# Design review: a nanobody against Csx3

The target is the CRISPR-associated protein Csx3 from Planktothrix sp.

Target sequence: KMEVKVTVNGSITLLEIMKDGKAVNPQNPVSHEELAEMLNDLDISGGELVFLSGMPAWAISALALRVKNLFSAVAQYDPRIGGTGGCLVIHSTNPKYKVGQILPLA

Starting nanobody, numbered sequentially along the chain: QVQLVESGGGLVQAGGSLRLSCAASRSVDLILSMGWYRQAPGKQRELVADIGIFGRTRYADSVKGRFTIARDNAKNTAYLQMNSLKPEDTAVYYCNAVILEGGTENLWGQGTQVTVSS

The two are predicted to dock like this:
């Protein structure tokens, strides 16, 4: 089952796409048919900043759209960005965070 | 206002171990990451390891398998366990933290000398 693991620390939330309690990887892929349930089952109240992590890309894109109005900023984990990895701010209505800013790994 | 307090450096023989500690001087709301950079004489400062607010870690290739970083969020403290030390690890190790105040801000410790003798 494709699901989202939610971890909260203060006003910051981490969302990780999971399959059967483990991170999704190419050897254990998810079906696009699971997307609607994953999004509908997600029960979060929002906050200041959300980090998104996981694969595949279409699931991360859908998750970002699902939560963008619940958080003042959305950042996506990328293991290669900046050479050594980081979390790229992809959406923000908060002057603390600029779109294109690289935050540290979550 | 927030300062990083470092400890744990020193002189050790090759093959030995050291543990570095870095603590925020007071409680802070959000520390996005904590980690260490190192700088040997005549060289650029390089990332050794860091750890994010939710536990994701990053290591320089030269230290993978030998160094382990951990974080205690309740104590606002990070630890770097350095095993199987080599003379090439000799450097000043600087604690770094990224905190969230009005925006992101980098804090740096004063540096701790690590010397590995052959």
């Amino acid at each position: 089952k494709m699901e989202v693991k939610v971890t909260v620390n203060g006003s910051i939330t981490l969302l990780e796409i999971m399959k059967d309690g483990k991170a999704v990887n190419p050897q254990n892929p998810v079906s696009h048919e699971e997307l609607a349930e994953m999004l509908n089952d997600l029960d979060i109240s929002g906050g200041e900043l959300v980090f998104l992590s996981g694969m595949p890309a279409w699931a991360i894109s859908a998750l970002a759209l699902r939560v963008k109005n619940l958080f003042s900023a959305v950042a996506q984990y990328d293991p290669r960005i900046g050479g050594t990895g980081g979390c790229l701010v992809i959406h923000s209505t908060n002057p603390k965070y600029k779109v294109g800013q690289i935050l540290p790994l979550a | 206002q927030v300062q990083l307090v470092e400890s744990g450096g020193g002189l050790v023989q090759a093959g030995g171990s050291l543990r570095l500690s870095c603590a925020a001087s007071r409680s802070v709301d959000l520390i996005l990451s904590m980690g260490w950079y190192r700088q040997a004489p005549g060289k650029q400062r390089e990332l050794v390891a860091d750890i994010g607010i939710f536990g994701r870690t990053r290591y320089a290739d030269s230290v993978k398998g030998r160094f382990t970083i951990a974080r205690d969020n309740a104590k606002n403290t990070a630890y770097l366990q350095m095993n199987s030390l080599k003379p090439e690890d000799t450097a000043v190790y600087y604690c770094n933290a990224v905190i969230l105040e009005g925006g992101t801000e980098n804090l740096w410790g004063q540096g701790t000398q690590v010397t590995v003798s052959s």

Every structure and binding outcome here is predicted, and none is measured.

Mutant 1. My reading is that changing the binder's Gly55 to Asp and Thr104 to Val strengthens predicted binding. In CDR3, position 104 trades a hydrogen bond to target Gln101 for packing against target Leu103, a natural partner for valine. In CDR2, binder residues 53 to 55 lose their backbone hydrogen bonds to target Ala106, and Asp55 makes no stable contact, but Ile53 gains a backbone hydrogen bond to target Asn9. Either change could be responsible. Both carry forward in the template, the best design so far.

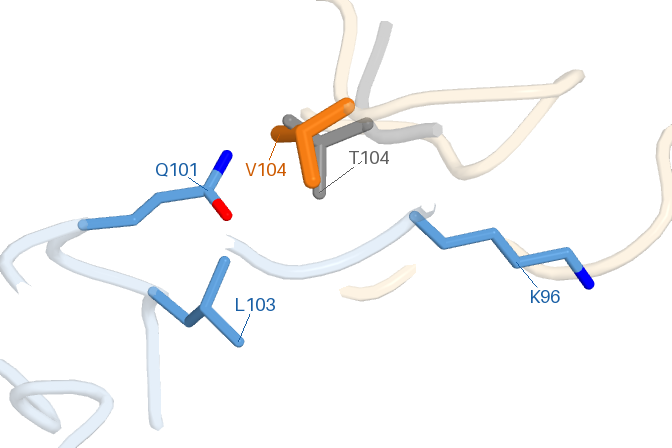
Thr104 to Val near target Lys96, Gln101 and Leu103, with the old side chain gray, the new one orange and target residues blue. These views use one predicted model apiece and draw its polar contacts as dashes; the text follows the consensus of the predictions, so the two can differ.

Mutant 2. With Leu32 to Ile and Ile53 to Phe in place, the binder is predicted to bind far worse. In the template, Leu32 in CDR1 rests on target Pro104, and Ile53 lies against target Asn9 and Ile12. The mutant has no reliable docking position. Both changes stay hydrophobic, so shape is the likelier problem.

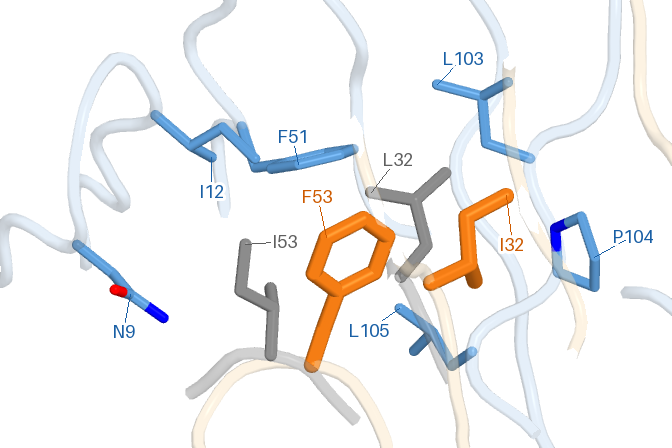
Ile53 to Phe and Leu32 to Ile near target Asn9, Ile12 and Pro104.

Mutant 3. When Phe54 to Ile and Leu100 to Met enter the template, predicted binding is greatly weakened. Phe54 in CDR2 nestles among target Thr7, Val8, Asn9, Ile12, Thr13, Leu14, Phe51 and Leu105, while Leu100 in CDR3 meets target Tyr97. No dependable complex emerges. Losing the broad ring is my main suspect, though the methionine may contribute.

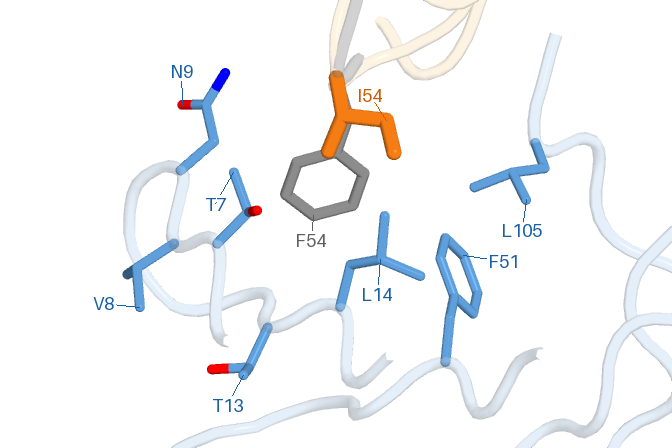
Phe54 to Ile, laid onto the template's pose, near target Thr7, Asn9, Leu14 and Phe51.

Mutant 4. I expect Arg56 to Leu with Arg58 to Phe to weaken binding severely. In the template's CDR2, Arg56 forms a salt bridge with target Glu16 and leans on target Leu105. Arg58 hydrogen-bonds to target Thr84, including its backbone, and touches target Ala106. Neither replacement side chain can make those polar contacts, and the mutant's placement is uncertain.

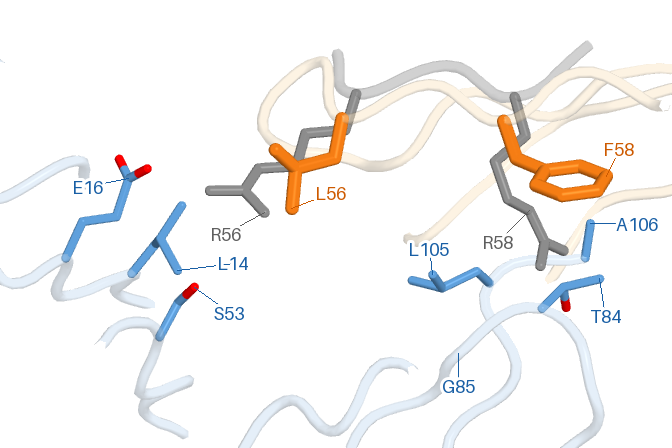
Arg56 to Leu and Arg58 to Phe near target Glu16, Thr84 and Leu105.

Mutant 5. With Thr57 to Ile and Val104 to Ile in place, the binder is expected to bind worse. Thr57 in CDR2 only grazes target Ala106, and Ile57 finds no lasting partner. Ile104 meets target Leu103 as valine does, so its extra carbon reaches nothing new. The binder's Asp50 also loses its packing on target Ala106, but these small differences do not clearly explain the decline.

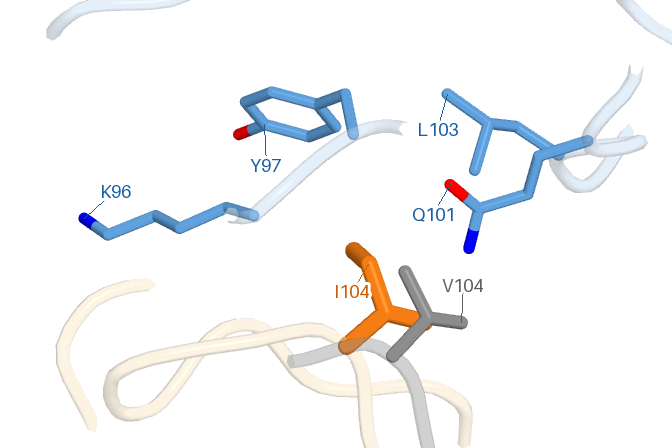
Val104 to Ile near target Tyr97, Gln101 and Leu103.

Mutant 6. When Ser33 to Met and Val98 to Leu are introduced, predicted binding falls sharply. Ser33 in CDR1 and Val98 in CDR3 both sit against target Pro104 in the template. With both enlarged, the binder cannot be placed reliably, which suggests there is little spare room around this rigid proline.

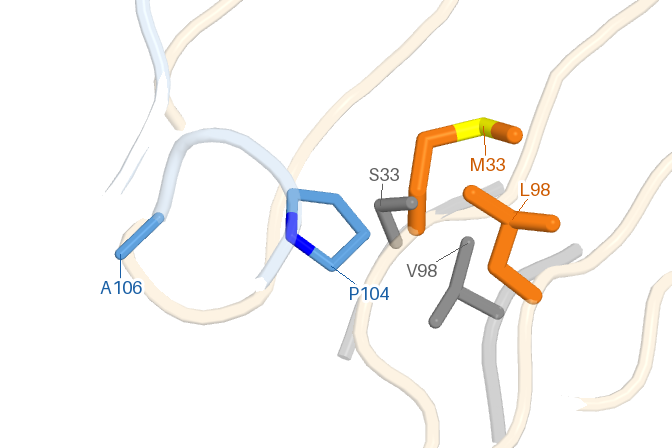
Ser33 to Met and Val98 to Leu near target Pro104 and Ala106.

Mutant 7. My expectation is that Leu30 to Gly with Ile53 to Phe weakens binding greatly. Leu30 in CDR1 and Ile53 both contact target Ile12 in the template, and the mutant settles into no convincing arrangement. Glycine removes a side chain and may loosen the loop, while Phe53, shared with mutant 2, may be too bulky beside target Asn9.

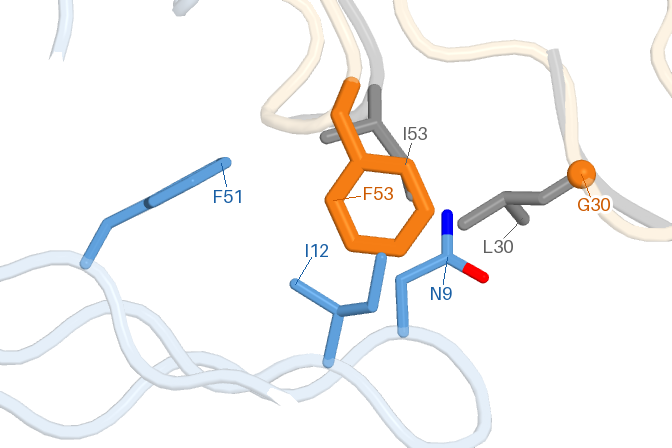
Ile53 to Phe and Leu30 to Gly, laid onto the template's pose, near target Asn9, Ile12 and Phe51.

Mutant 8. With Arg56 to Ile alone, the binder is predicted to bind better. Ile56 gives up the salt bridge to target Glu16 and keeps the packing on target Leu105, which the binder's Phe54 now leaves. Hydrophobic contact with that leucine apparently matters more than the charge pair. This points to Arg58 as the costlier loss in mutant 4, although Leu56 may fit differently from Ile56. Ile56 joins the template.

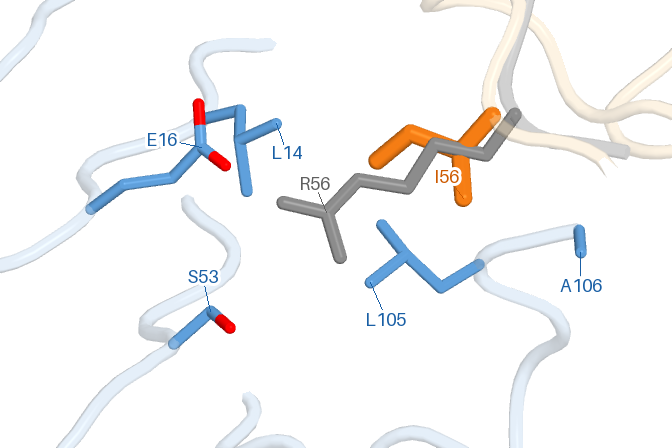
Arg56 to Ile near target Leu14, Glu16 and Leu105.

Mutant 9. When Gly52 to Trp and Ile53 to Phe go into the template, modelled binding is much weaker. Gly52 in CDR2 just brushes target Leu105 and Ala106, while Ile53 contacts target Ile12 and bonds through its backbone to target Asn9. The mutant yields no trustworthy complex. Adjacent aromatic side chains probably overcrowd this stretch, and Phe53 is again a suspect without being isolated.

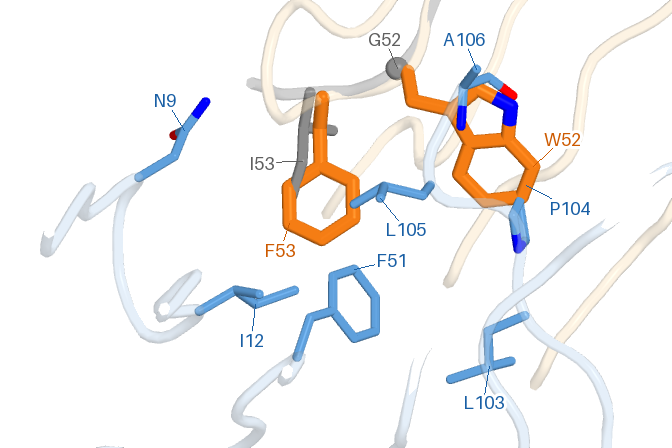
Ile53 to Phe and Gly52 to Trp, laid onto the template's pose, near target Asn9, Ile12, Leu105 and Ala106.

Mutant 10. I read Ser33 to Val with Asp50 to Ile as a large loss in predicted binding. Val33 still meets target Pro104, and Ile50 in CDR2 still meets target Ala106, but the hydrogen bond that Ser33 makes to the Ala106 backbone in this template disappears. The binder's Ile53 also leaves target Ile12. New packing by Phe54 and Ile56 on the target's tail does not compensate, suggesting that this spot needs a polar partner.

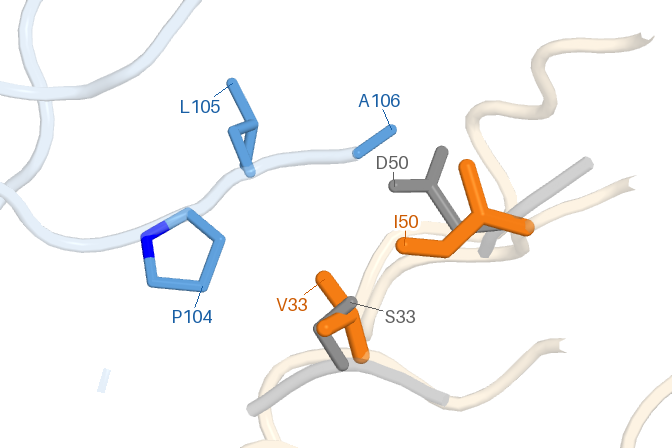
Ser33 to Val and Asp50 to Ile near target Pro104, Leu105 and Ala106.

Mutant 11. With Leu30 to Thr and Gly103 to Ala in place, the binder is expected to bind better. The smaller Thr30 only skims target Ile12, and the binder's Ile53 comes off it too. Ala103 in CDR3, like the glycine, hardly reaches target Lys96. The gain is packing between the binder's Leu32 and target Leu103. CDR1 may settle better, or alanine may stiffen CDR3, but the two cannot be separated. Both changes enter the template.

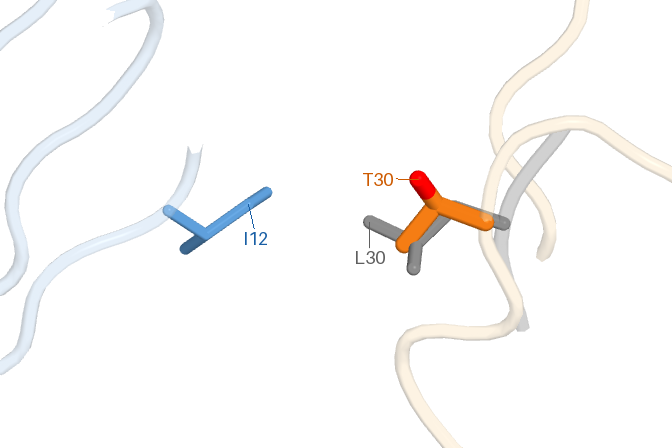
Leu30 to Thr near target Ile12.

Mutant 12. When Gly102 to Asp is introduced, predicted binding is essentially unchanged. Both glycine and aspartate at this CDR3 position make only glancing contact with target Lys96. No salt bridge forms, probably because the position is too peripheral. The template keeps Gly102.

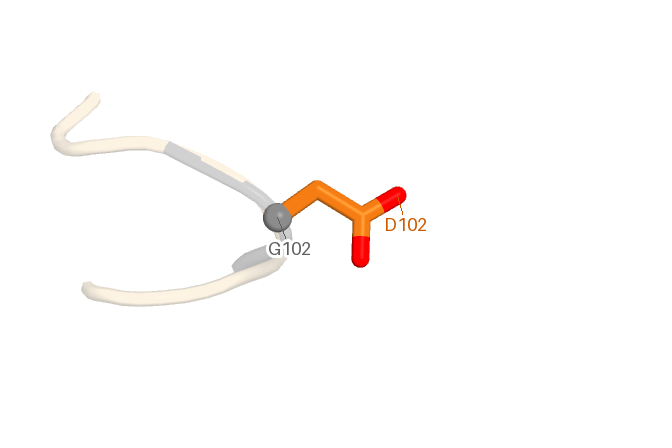
Gly102 to Asp, with no target residue close enough to be drawn.

Mutant 13. I expect Asp50 to Tyr with Val98 to Phe to reduce binding sharply. Position 50 shifts from target Ala106 to Pro104, which Phe98 also contacts. Although the binder's Phe54 and Ile56 gain contacts with target Ala106, Ser33 loses its hydrogen bond there, Arg58 loses one to target Thr84, and Leu32 leaves target Leu103. Two rings against the proline seem to displace the surrounding interface.

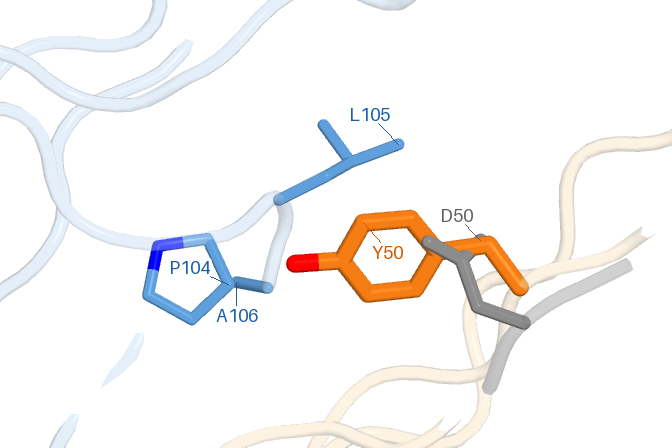
Asp50 to Tyr near target Pro104, Leu105 and Ala106.

Mutant 14. With Ile53 to Thr and Arg58 to Asp in place, modelled binding is far worse. In the template, Ile53 lies against target Asn9, and Arg58 hydrogen-bonds to the backbone of target Thr84 and Gly85. The mutant has no well-defined bound position. Threonine offers less packing surface, and a short carboxylate cannot donate hydrogen bonds as arginine does, so either change could be costly.

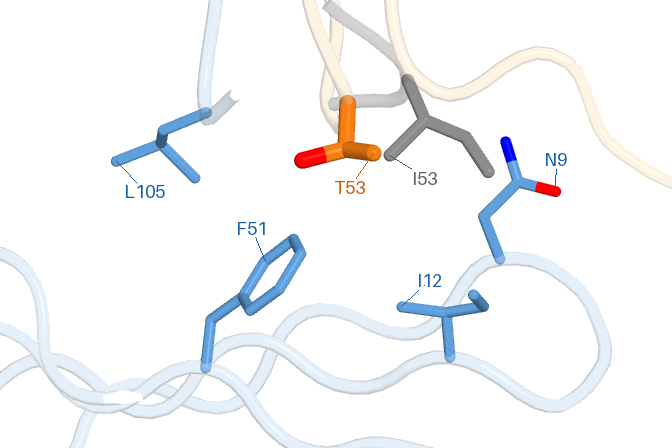
Ile53 to Thr, laid onto the template's pose, near target Asn9, Ile12 and Phe51.

Mutant 15. When Thr30 to Ser and Ser33 to Val are introduced, predicted binding drops steeply. Ser30 is as marginal to target Ile12 as threonine. Val33 presses against target Pro104 and Ala106 but loses the hydrogen bond to Ala106. The binder's Asp50 leaves that residue, and Arg58 loses its bond to the target Thr84 backbone. A new salt bridge from binder Asp29 to target Lys96 does not offset this. Together with mutant 10, this implicates Val33.

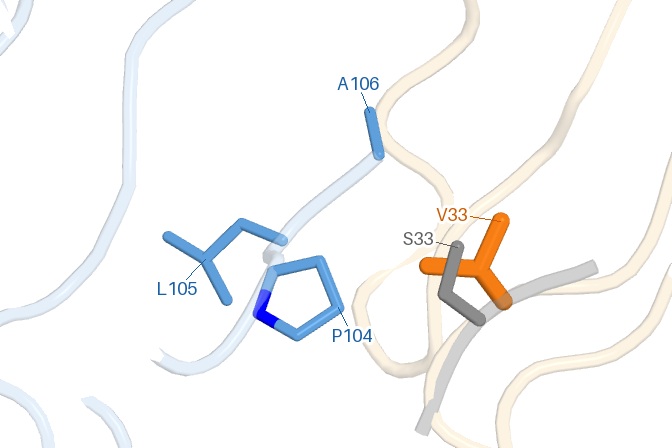
Ser33 to Val near target Pro104, Leu105 and Ala106.

Mutant 16. My reading is that Ser33 to Arg with Val104 to Thr greatly weakens predicted binding. Arg33 hydrogen-bonds to the backbone of target Leu105 instead of Ala106. Thr104 regains its bond to target Gln101 but gives up valine's packing on target Tyr97 and Leu103. The binder's Leu32 also leaves target Leu103, and Ile56 slides from target Leu105 to Ala106. The replacement hydrogen bonds appear to be a poor exchange for that hydrophobic packing.

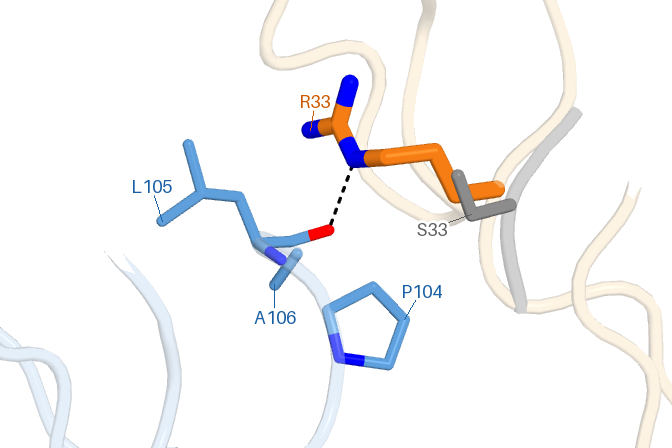
Ser33 to Arg near target Pro104, Leu105 and Ala106.

Mutant 17. With Phe54 to Ile alone, the binder is predicted to bind far worse. In the template, the ring spans target Thr7 to Asn9, Ile12 to Leu14, and Phe51. With isoleucine, no credible docking remains. This change could account for mutant 3 by itself, and it suggests that the pocket needs a broad, flat side chain as well as a hydrophobic one.

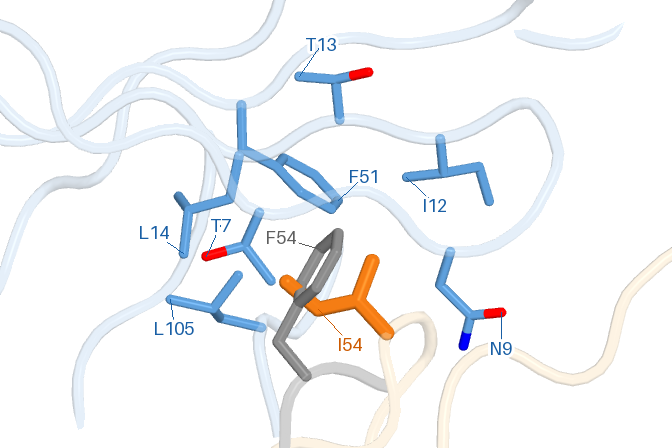
Phe54 to Ile near target Thr7, Asn9, Ile12, Leu14 and Phe51.

The best design overall is mutant 11, which carries Leu30 to Thr, Gly55 to Asp, Arg56 to Ile, Gly103 to Ala and Thr104 to Val. Its interface is modelled with confidence, and it is predicted to bind far better than the starting nanobody.

Final sequence: QVQLVESGGGLVQAGGSLRLSCAASRSVDTILSMGWYRQAPGKQRELVADIGIFDITRYADSVKGRFTIARDNAKNTAYLQMNSLKPEDTAVYYCNAVILEGAVENLWGQGTQVTVSS

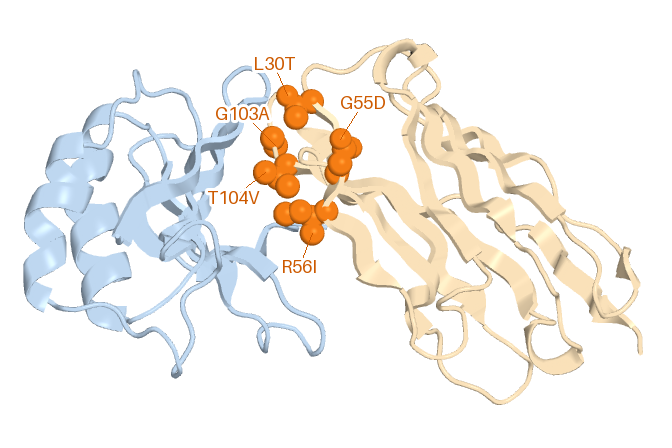
The final complex, with the target pale blue, the binder pale orange and the side chains that differ from the start as orange spheres.

For this target, the predictions favor an aromatic anchor, Phe54, in the pocket formed by the target's strands, with Ile53 beside target Asn9. They favor moderately sized hydrophobic side chains along the target's C-terminal stretch: Ile56 on Leu105, Leu32 and Val98 on Pro104, Leu100 on Tyr97, and Val104 on Tyr97 and Leu103. The favored polar contacts are a small Ser33 bonding to the backbone of target Ala106, with Asp50 nearby, and a long Arg58 reaching target Thr84 and Gly85.

The predictions argue against shrinking Phe54, replacing Ser33 or Arg58, and adding bulk at binder positions 50, 52, 53 or 98. Charge pairing with target Glu16 or Lys96 shows no predicted advantage. The evidence is firmest for binder positions 54 and 56, each changed alone, while the other preferences rest mostly on paired changes.